The target is methionine--tRNA ligase: MATYEDFAALDIRVALVKEVERIPKSKKLYRLKVDLGGEERTVVAGLAERYGERELLGKKVVVLANLEPRTIMGVRSEGMLLAVEDGAVLTPERDVRAGARVR

The starting binder is a nanobody (VHH) of 121 residues: EVQLVESGGGLVQPGRSLTLSCAASGFTMEEMQTTWYRQAPGKQRELVAFILGSVTKYADSVKGRFTISRDNAKNSIYLQMNSLRPEDTALYYCAASESFWVTVPSGVDYWGQGTQVTVSS

Structure prediction before any mutation:
Amino acid sequence: MATYEDFAALDIRVALVKEVERIPKSKKLYRLKVDLGGEERTVVAGLAERYGERELLGKKVVVLANLEPRTIMGVRSEGMLLAVEDGAVLTPERDVRAGARVR
Amino acid sequence: EVQLVESGGGLVQPGRSLTLSCAASGFTMEEMQTTWYRQAPGKQRELVAFILGSVTKYADSVKGRFTISRDNAKNSIYLQMNSLRPEDTALYYCAASESFWVTVPSGVDYWGQGTQVTVSS
């Protein structure tokens, strides 16, 4: 069972997608530049099977911001975009600022 | 060309151990979630174990008996299978996913051909 303390350790935020680029040689990876409310991050996400670049640009998504960075297909990813298992992204139902913390 | 090649399968007696290997070419295995699946006759492919960075996950049925590991220098993953049981009999597949936390076959991007493990007296 996860504890409240486990959840409290996660930094989950709404992020605004500012840039979108396909990662060459990948089947479904995008390099995203996301705005976390005064801070930008590069995040790699496997969204190309469900989303075009235009659909993602300007979208507000949910990012785990304090995940240990990883290199994926030669690109450093500084967080994890949250999506359901079929690839649909999570997005706030109402307009909220980039950087709003999920609790 | 992306390839995953499994090896190490065979016929073993119950209670014995076996190590499966999977070598990758055409991509760097460390960069992806890499996974062992198995398919028993007449059954669907099921997750056995995956490794993603320093995180490992195991199916409940193998937890405590099987260990997944990765050797980045050899671009390979391994499955150490201890205390084997007849119900572990299956075709074991190496798999890789560009997505994280993939636990079902439909999320796999690259498959190996499989290596047969048979556990019987």

The site includes a lysine-rich stretch of the target from Lys25 to Leu29, a strand and loop from Arg70 to Gly74, and nearby Gly46, Glu49, Met80 and Glu85. The nanobody meets it with two loops, CDR1 and CDR3. Residues are numbered sequentially along each chain, without an antibody numbering scheme.

All structures and effects on binding here are computed, not measured. Each variant is made from, and compared with, the best design so far, called the baseline.

## Variant 1

What happens when the binder's CDR3 takes the swaps W101M and D109Y?

Prediction: The variant ranks far worse, and no reliable binding pose emerges. Trp101 has no steady target contact, but Asp109 forms a salt bridge with target Lys28, which tyrosine cannot do. That loss is a plausible cause, though the swaps are not tested separately.

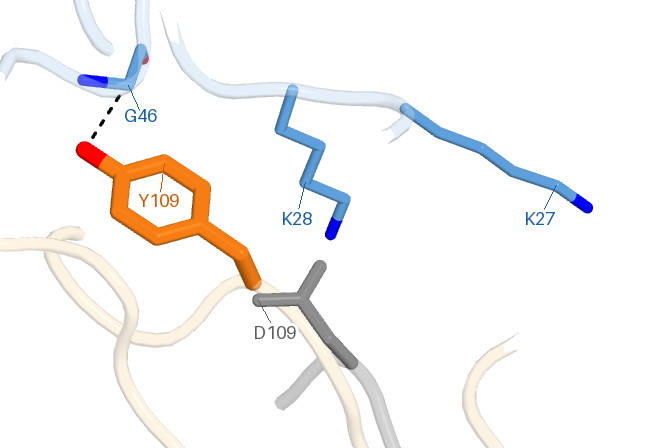
D109Y near target Lys27, Lys28 and Gly46, with the old side chain gray, the new one orange and target residues blue. Here and below, any dashes link polar atoms that lie close in one sampled model; the discussion ignores those that don't recur across predictions.

## Variant 2

How does S99R, also in CDR3, fare?

Prediction: It is strongly disfavored by the calculation. Ser99 hydrogen-bonds to target Lys28, whereas the arginine variant cannot be placed with confidence. A long, positive side chain probably sits poorly beside that lysine.

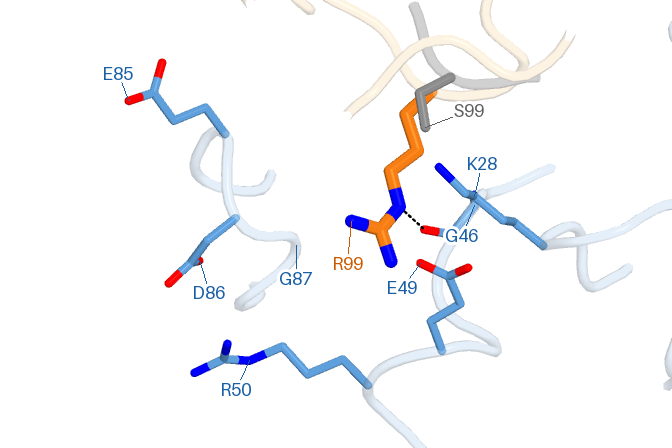
S99R among target residues including Lys28, Gly46, Glu49 and Glu85.

## Variant 3

Does adding a negative charge to CDR3 with G107D matter?

Prediction: The ranking is essentially unchanged, and the baseline stays. Glycine and aspartate both only graze target Lys28, so the new charge apparently finds no close partner.

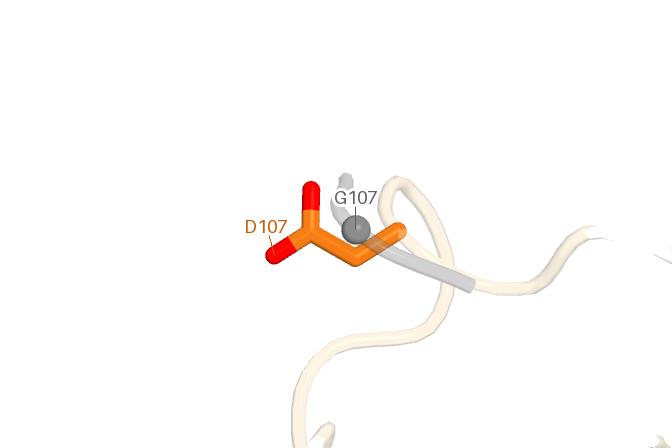
G107D, with no target residue near enough to be drawn.

## Variant 4

What does E98I do in CDR3?

Prediction: It is expected to reduce affinity sharply. Glu98 lies against target Ser26 through Leu29 and hydrogen-bonds to the backbone of Lys27 and Lys28. Isoleucine's side chain cannot accept such bonds, which may be why the pose becomes uncertain.

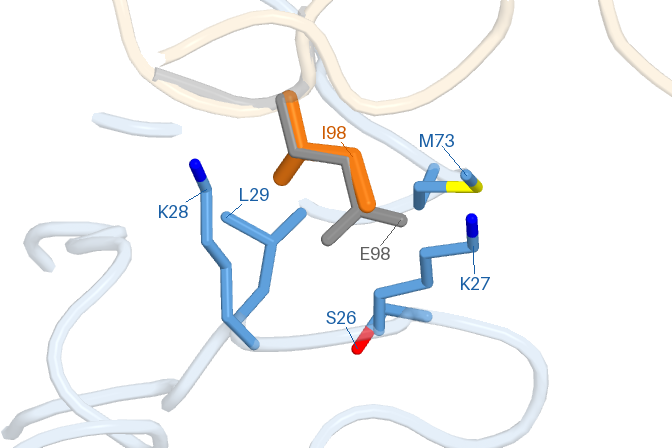
E98I laid onto the baseline pose, beside target Ser26 to Leu29 and Met73.

## Variant 5

How does a small polar residue fare there, with E98T?

Prediction: The modelled interface deteriorates severely, leaving no dependable pose. Threonine can form hydrogen bonds, but it is uncharged and probably too short to reach the target backbone that Glu98 holds.

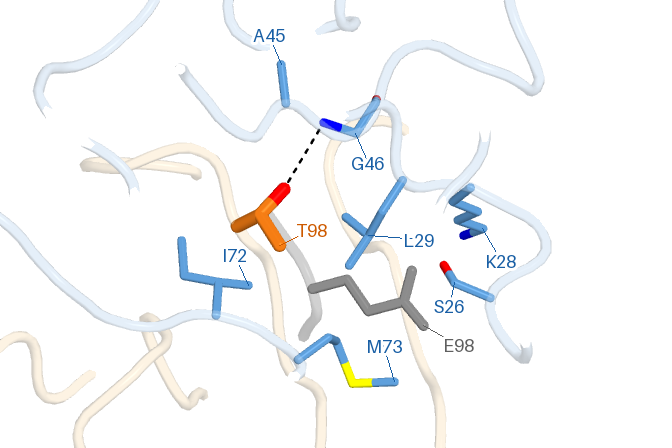
E98T among target residues including Ser26, Lys28, Leu29 and Met73.

## Variant 6

What follows from placing an amide in CDR3 with S99N?

Prediction: This swap is predicted to improve binding greatly. Where serine hydrogen-bonds to target Lys28, Asn99 rests against Lys28 and Gly46 and bonds to the Gly46 backbone. The backbone of binder Gly107 also gains a hydrogen bond to Lys28. The slightly longer side chain seems to seat the loop more snugly. S99N joins the baseline.

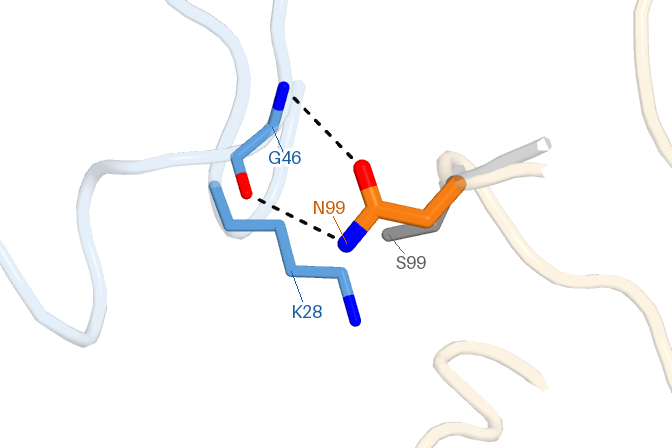
S99N beside target Lys28 and Gly46.

## Variant 7

What if E31Q in CDR1 is paired with N99E?

Prediction: The pair ranks far below the baseline. Glu31 lies against target Thr71 and Ile72, while Gln31 keeps no steady contact. Glu99 retains asparagine's contacts and adds a salt bridge to target Lys28, and binder Phe100 gains packing against Ile72. The contacts thus point toward position 31, without isolating it.

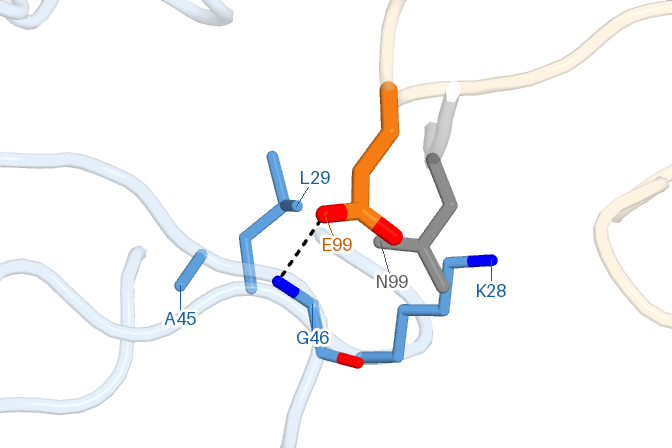
N99E with target Lys28, Leu29, Ala45 and Gly46.

## Variant 8

How do two leucines in CDR1, T28L and M32L, affect the design?

Prediction: The modelled interface improves, and both swaps are carried forward. Binder position 28 has no steady contact before or after, and Leu32, like methionine, only brushes target Ile72 and Met73. The gains lie elsewhere: binder Glu31 now hydrogen-bonds to the backbone of target Met73 and Gly74, and binder Glu98 meets Met73. One or both leucines may adjust how CDR1 sits.

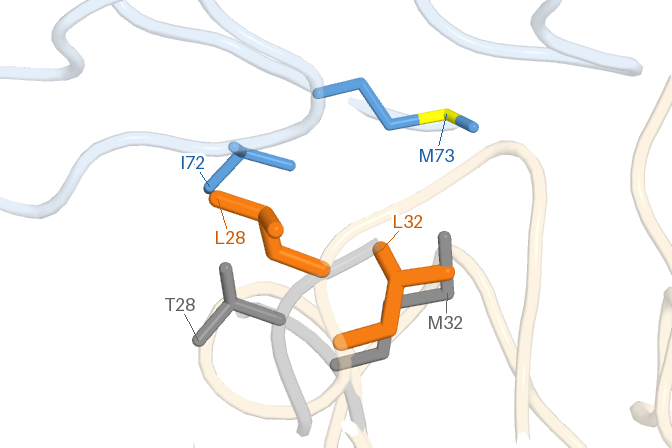
M32L and T28L with target Ile72 and Met73.

## Variant 9

What is the effect of an aromatic ring in CDR3, through E98Y?

Prediction: Binding is predicted to be greatly impaired, and the model settles on no trustworthy pose. Tyrosine is probably too bulky for glutamate's place between the target's lysine-rich loop and Met73, and it lacks the carboxylate that bonds to that loop.

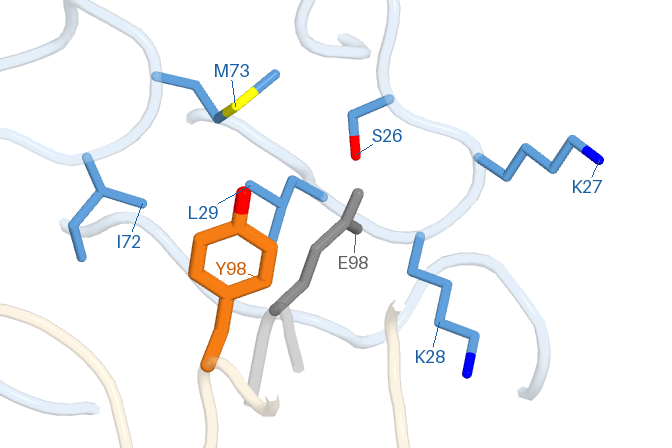
E98Y with target Ser26 to Leu29, Ile72 and Met73.

## Variant 10

Where does the combination of E31L and N99Y rank?

Prediction: It ranks far worse, with the binder's placement left uncertain. Both original side chains hydrogen-bond to target backbone, Glu31 at Met73 and Gly74, and Asn99 at Gly46. Leucine has no polar group and tyrosine has a very different reach, so either could be responsible.

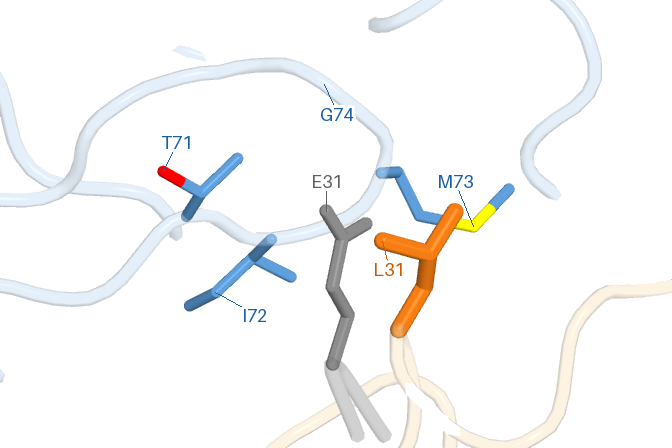
E31L beside target Thr71 to Gly74.

## Variant 11

What do F100P and V104K do together in CDR3?

Prediction: They are favored by the calculation, and both enter the baseline. Val104 has no steady contact, but Lys104 forms a salt bridge with target Glu85. Pro100 gives up phenylalanine's packing against target Ile72 and only skims Met80, while the backbone of binder Glu31 gains a hydrogen bond to target Arg70. The new charge pair may help, as may a loop stiffened by proline.

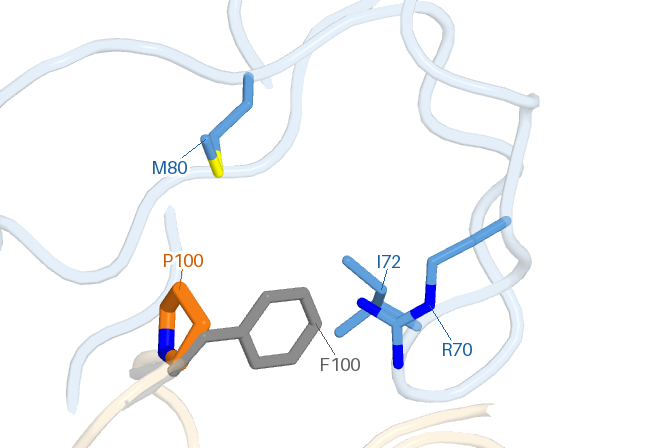
F100P with target Arg70, Ile72 and Met80.

## Variant 12

How does CDR3 respond to the hydrophobic pair E98M and N99L?

Prediction: A large drop in affinity is expected, and no convincing pose is found. Methionine and leucine roughly match the old residues in size, but their side chains cannot replace the hydrogen bonds to target Lys27, Lys28 and Gly46. Filling the space appears insufficient.

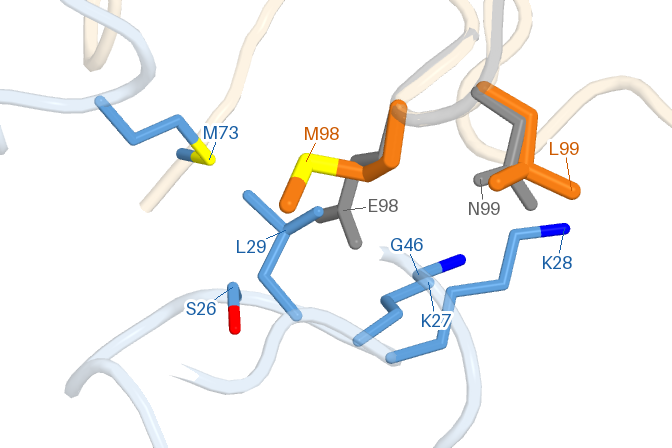
E98M and N99L laid onto the baseline pose, with target Ser26 to Leu29, Gly46 and Met73.

## Variant 13

What happens when E31L is combined with Y110V in CDR3?

Prediction: The calculation heavily disfavors the pair and gives no reliable pose. Leucine removes the Glu31 carboxylate that bonds to target backbone, and valine removes the ring that lies against target Lys27. Their shares of the loss are unknown.

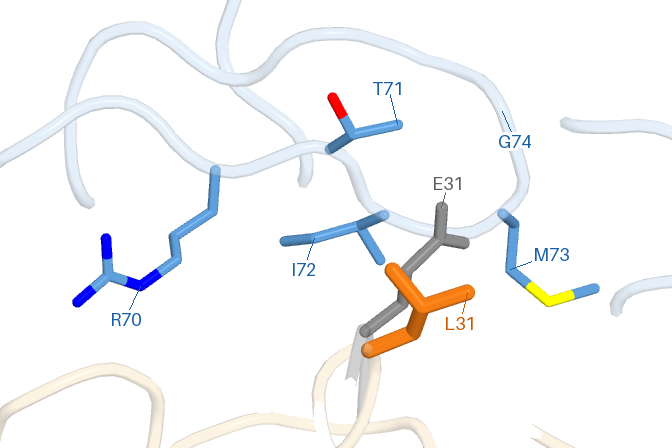
E31L alongside target Arg70 to Gly74.

## Variant 14

Does exchanging one positive residue for another, K104R, make a difference?

Prediction: The variant ranks about level with the baseline, so Lys104 stays. Both side chains form the salt bridge with target Glu85, suggesting that charge matters more here than exact shape.

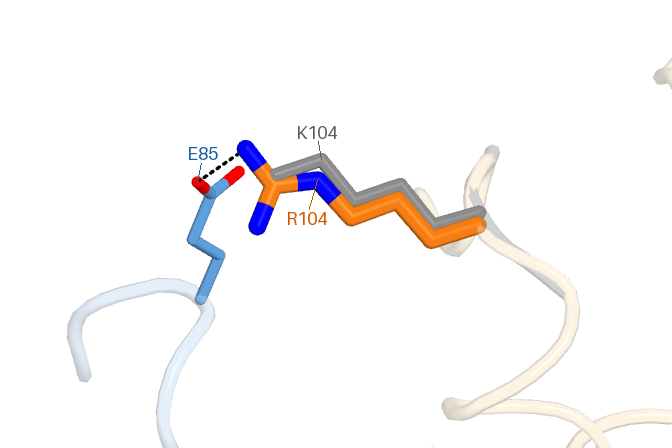
K104R with target Glu85.

## Variant 15

What comes of G26R and E30D in CDR1?

Prediction: Predicted binding hardly changes, and neither swap is kept. Binder Gly26 grazes target Met73, while arginine there has no steady contact. Either acid at position 30 only brushes target Arg70. Both positions seem peripheral.

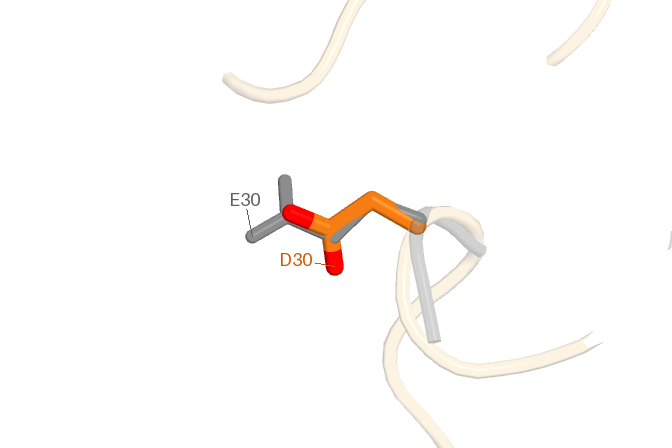
E30D, with no target residue close enough to appear.

## Variant 16

How does F27S in CDR1 fare alongside E98Q?

Prediction: The variant ranks much worse and cannot be placed reliably. Glutamine keeps the shape of Glu98 but loses its charge beside the target's lysine-rich loop. Binder Phe27 has only a glancing contact with target Met73, yet its ring may support CDR1. Either loss could matter.

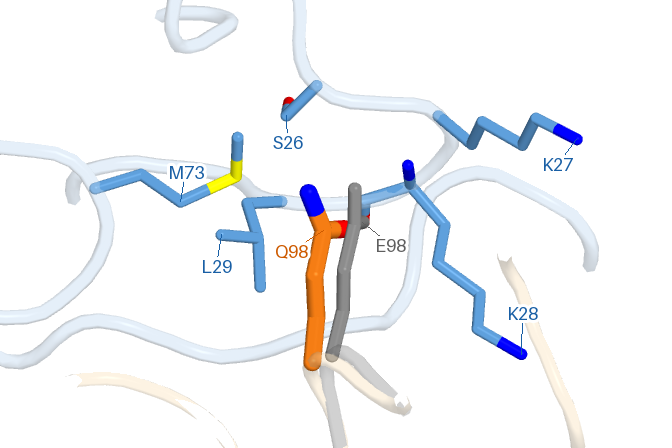
E98Q laid onto the baseline pose, near target Ser26 to Leu29 and Met73.

## Variant 17

What is the result of F27Y with L32K, both in CDR1?

Prediction: The pair is predicted to impair binding severely, and the pose is uncertain. Binder Phe27 and Leu32 make only faint contact around target Met73, so direct contacts do not explain the result. Lysine may be unwelcome near target Arg70 and the nonpolar Ile72 and Met73, or the added hydroxyl may disturb CDR1.

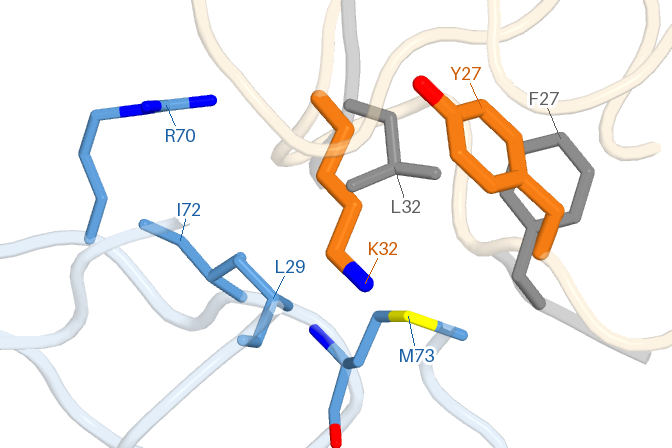
L32K and F27Y laid onto the baseline pose, with target Leu29, Arg70, Ile72 and Met73.

## Variant 18

What if both loops take a smaller side chain, through F27V and D109S?

Prediction: The modelled interface deteriorates markedly. Ser109 keeps the hydrogen bond from its backbone to target Lys27 but loses aspartate's packing and salt bridge with Lys28. Binder Val27 now presses against target Met73, while binder Glu98 loses its packing with Met73 and Lys28. Removing a like charge near target Glu49 and gaining a bond from the binder's Gly107 backbone to Lys28 apparently do not compensate.

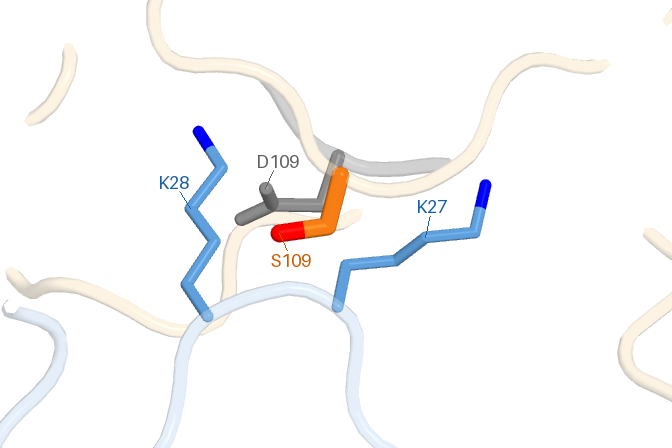
D109S beside target Lys27 and Lys28.

## Variant 19

What does E31H do on its own?

Prediction: It is expected to reduce affinity greatly. His31 touches target Thr71 and bonds to its backbone, but glutamate's links to Arg70, Ile72, Met73 and Gly74 are gone. Binder Glu98 also loses its packing against Met73, although Gly107 gains a backbone bond to target Lys28. The ring seems unable to hold this target loop as a carboxylate does.

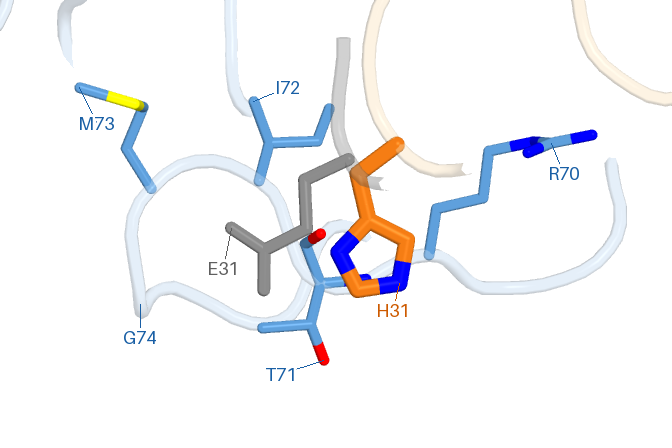
E31H with target Arg70 to Gly74.

## The final design

The best design overall is variant 11, which carries T28L, M32L, S99N, F100P and V104K. It ranks far better than the start, and its interface is predicted with confidence.

Its sequence is: EVQLVESGGGLVQPGRSLTLSCAASGFLMEELQTTWYRQAPGKQRELVAFILGSVTKYADSVKGRFTISRDNAKNSIYLQMNSLRPEDTALYYCAASENPWVTKPSGVDYWGQGTQVTVSS

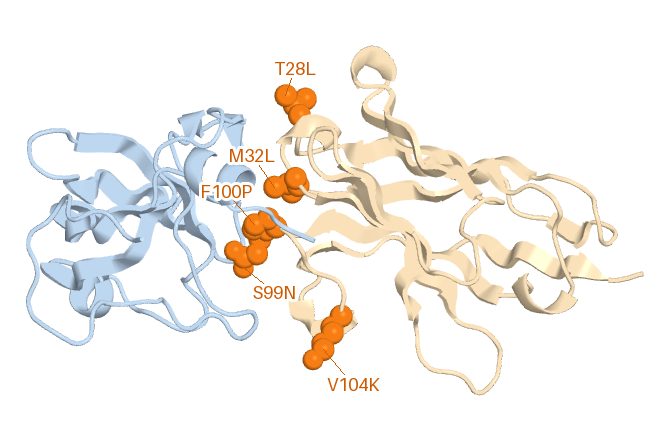
The whole final complex, with the target pale blue, the binder pale orange and the side chains that differ from the start as orange spheres.

## What this target wants

The predictions favor polar side chains that reach the target's backbone. Binder Glu98 holds the loop at Lys27 and Lys28, Glu31 holds Met73 and Gly74, and Asn99 bonds to Gly46. Single swaps support all three choices, and every variant that replaces either glutamate ranks far worse.

Around these anchors, the favored designs pair binder Asp109 with target Lys28, rest Tyr110 against target Lys27, and offer lysine or arginine at position 104 to target Glu85. They also carry Phe27, Leu28, Leu32 and Pro100, which may shape the binder's loops. The evidence for these positions comes mostly from paired swaps and is less certain.

The calculations argue against hydrophobic, aromatic or shortened side chains at binder position 98, histidine at 31 and arginine at 99. Positions 26, 30 and 107 tolerate the swaps tried, but light contact does not guarantee such freedom: every variant that alters Phe27, always alongside another swap, is strongly disfavored.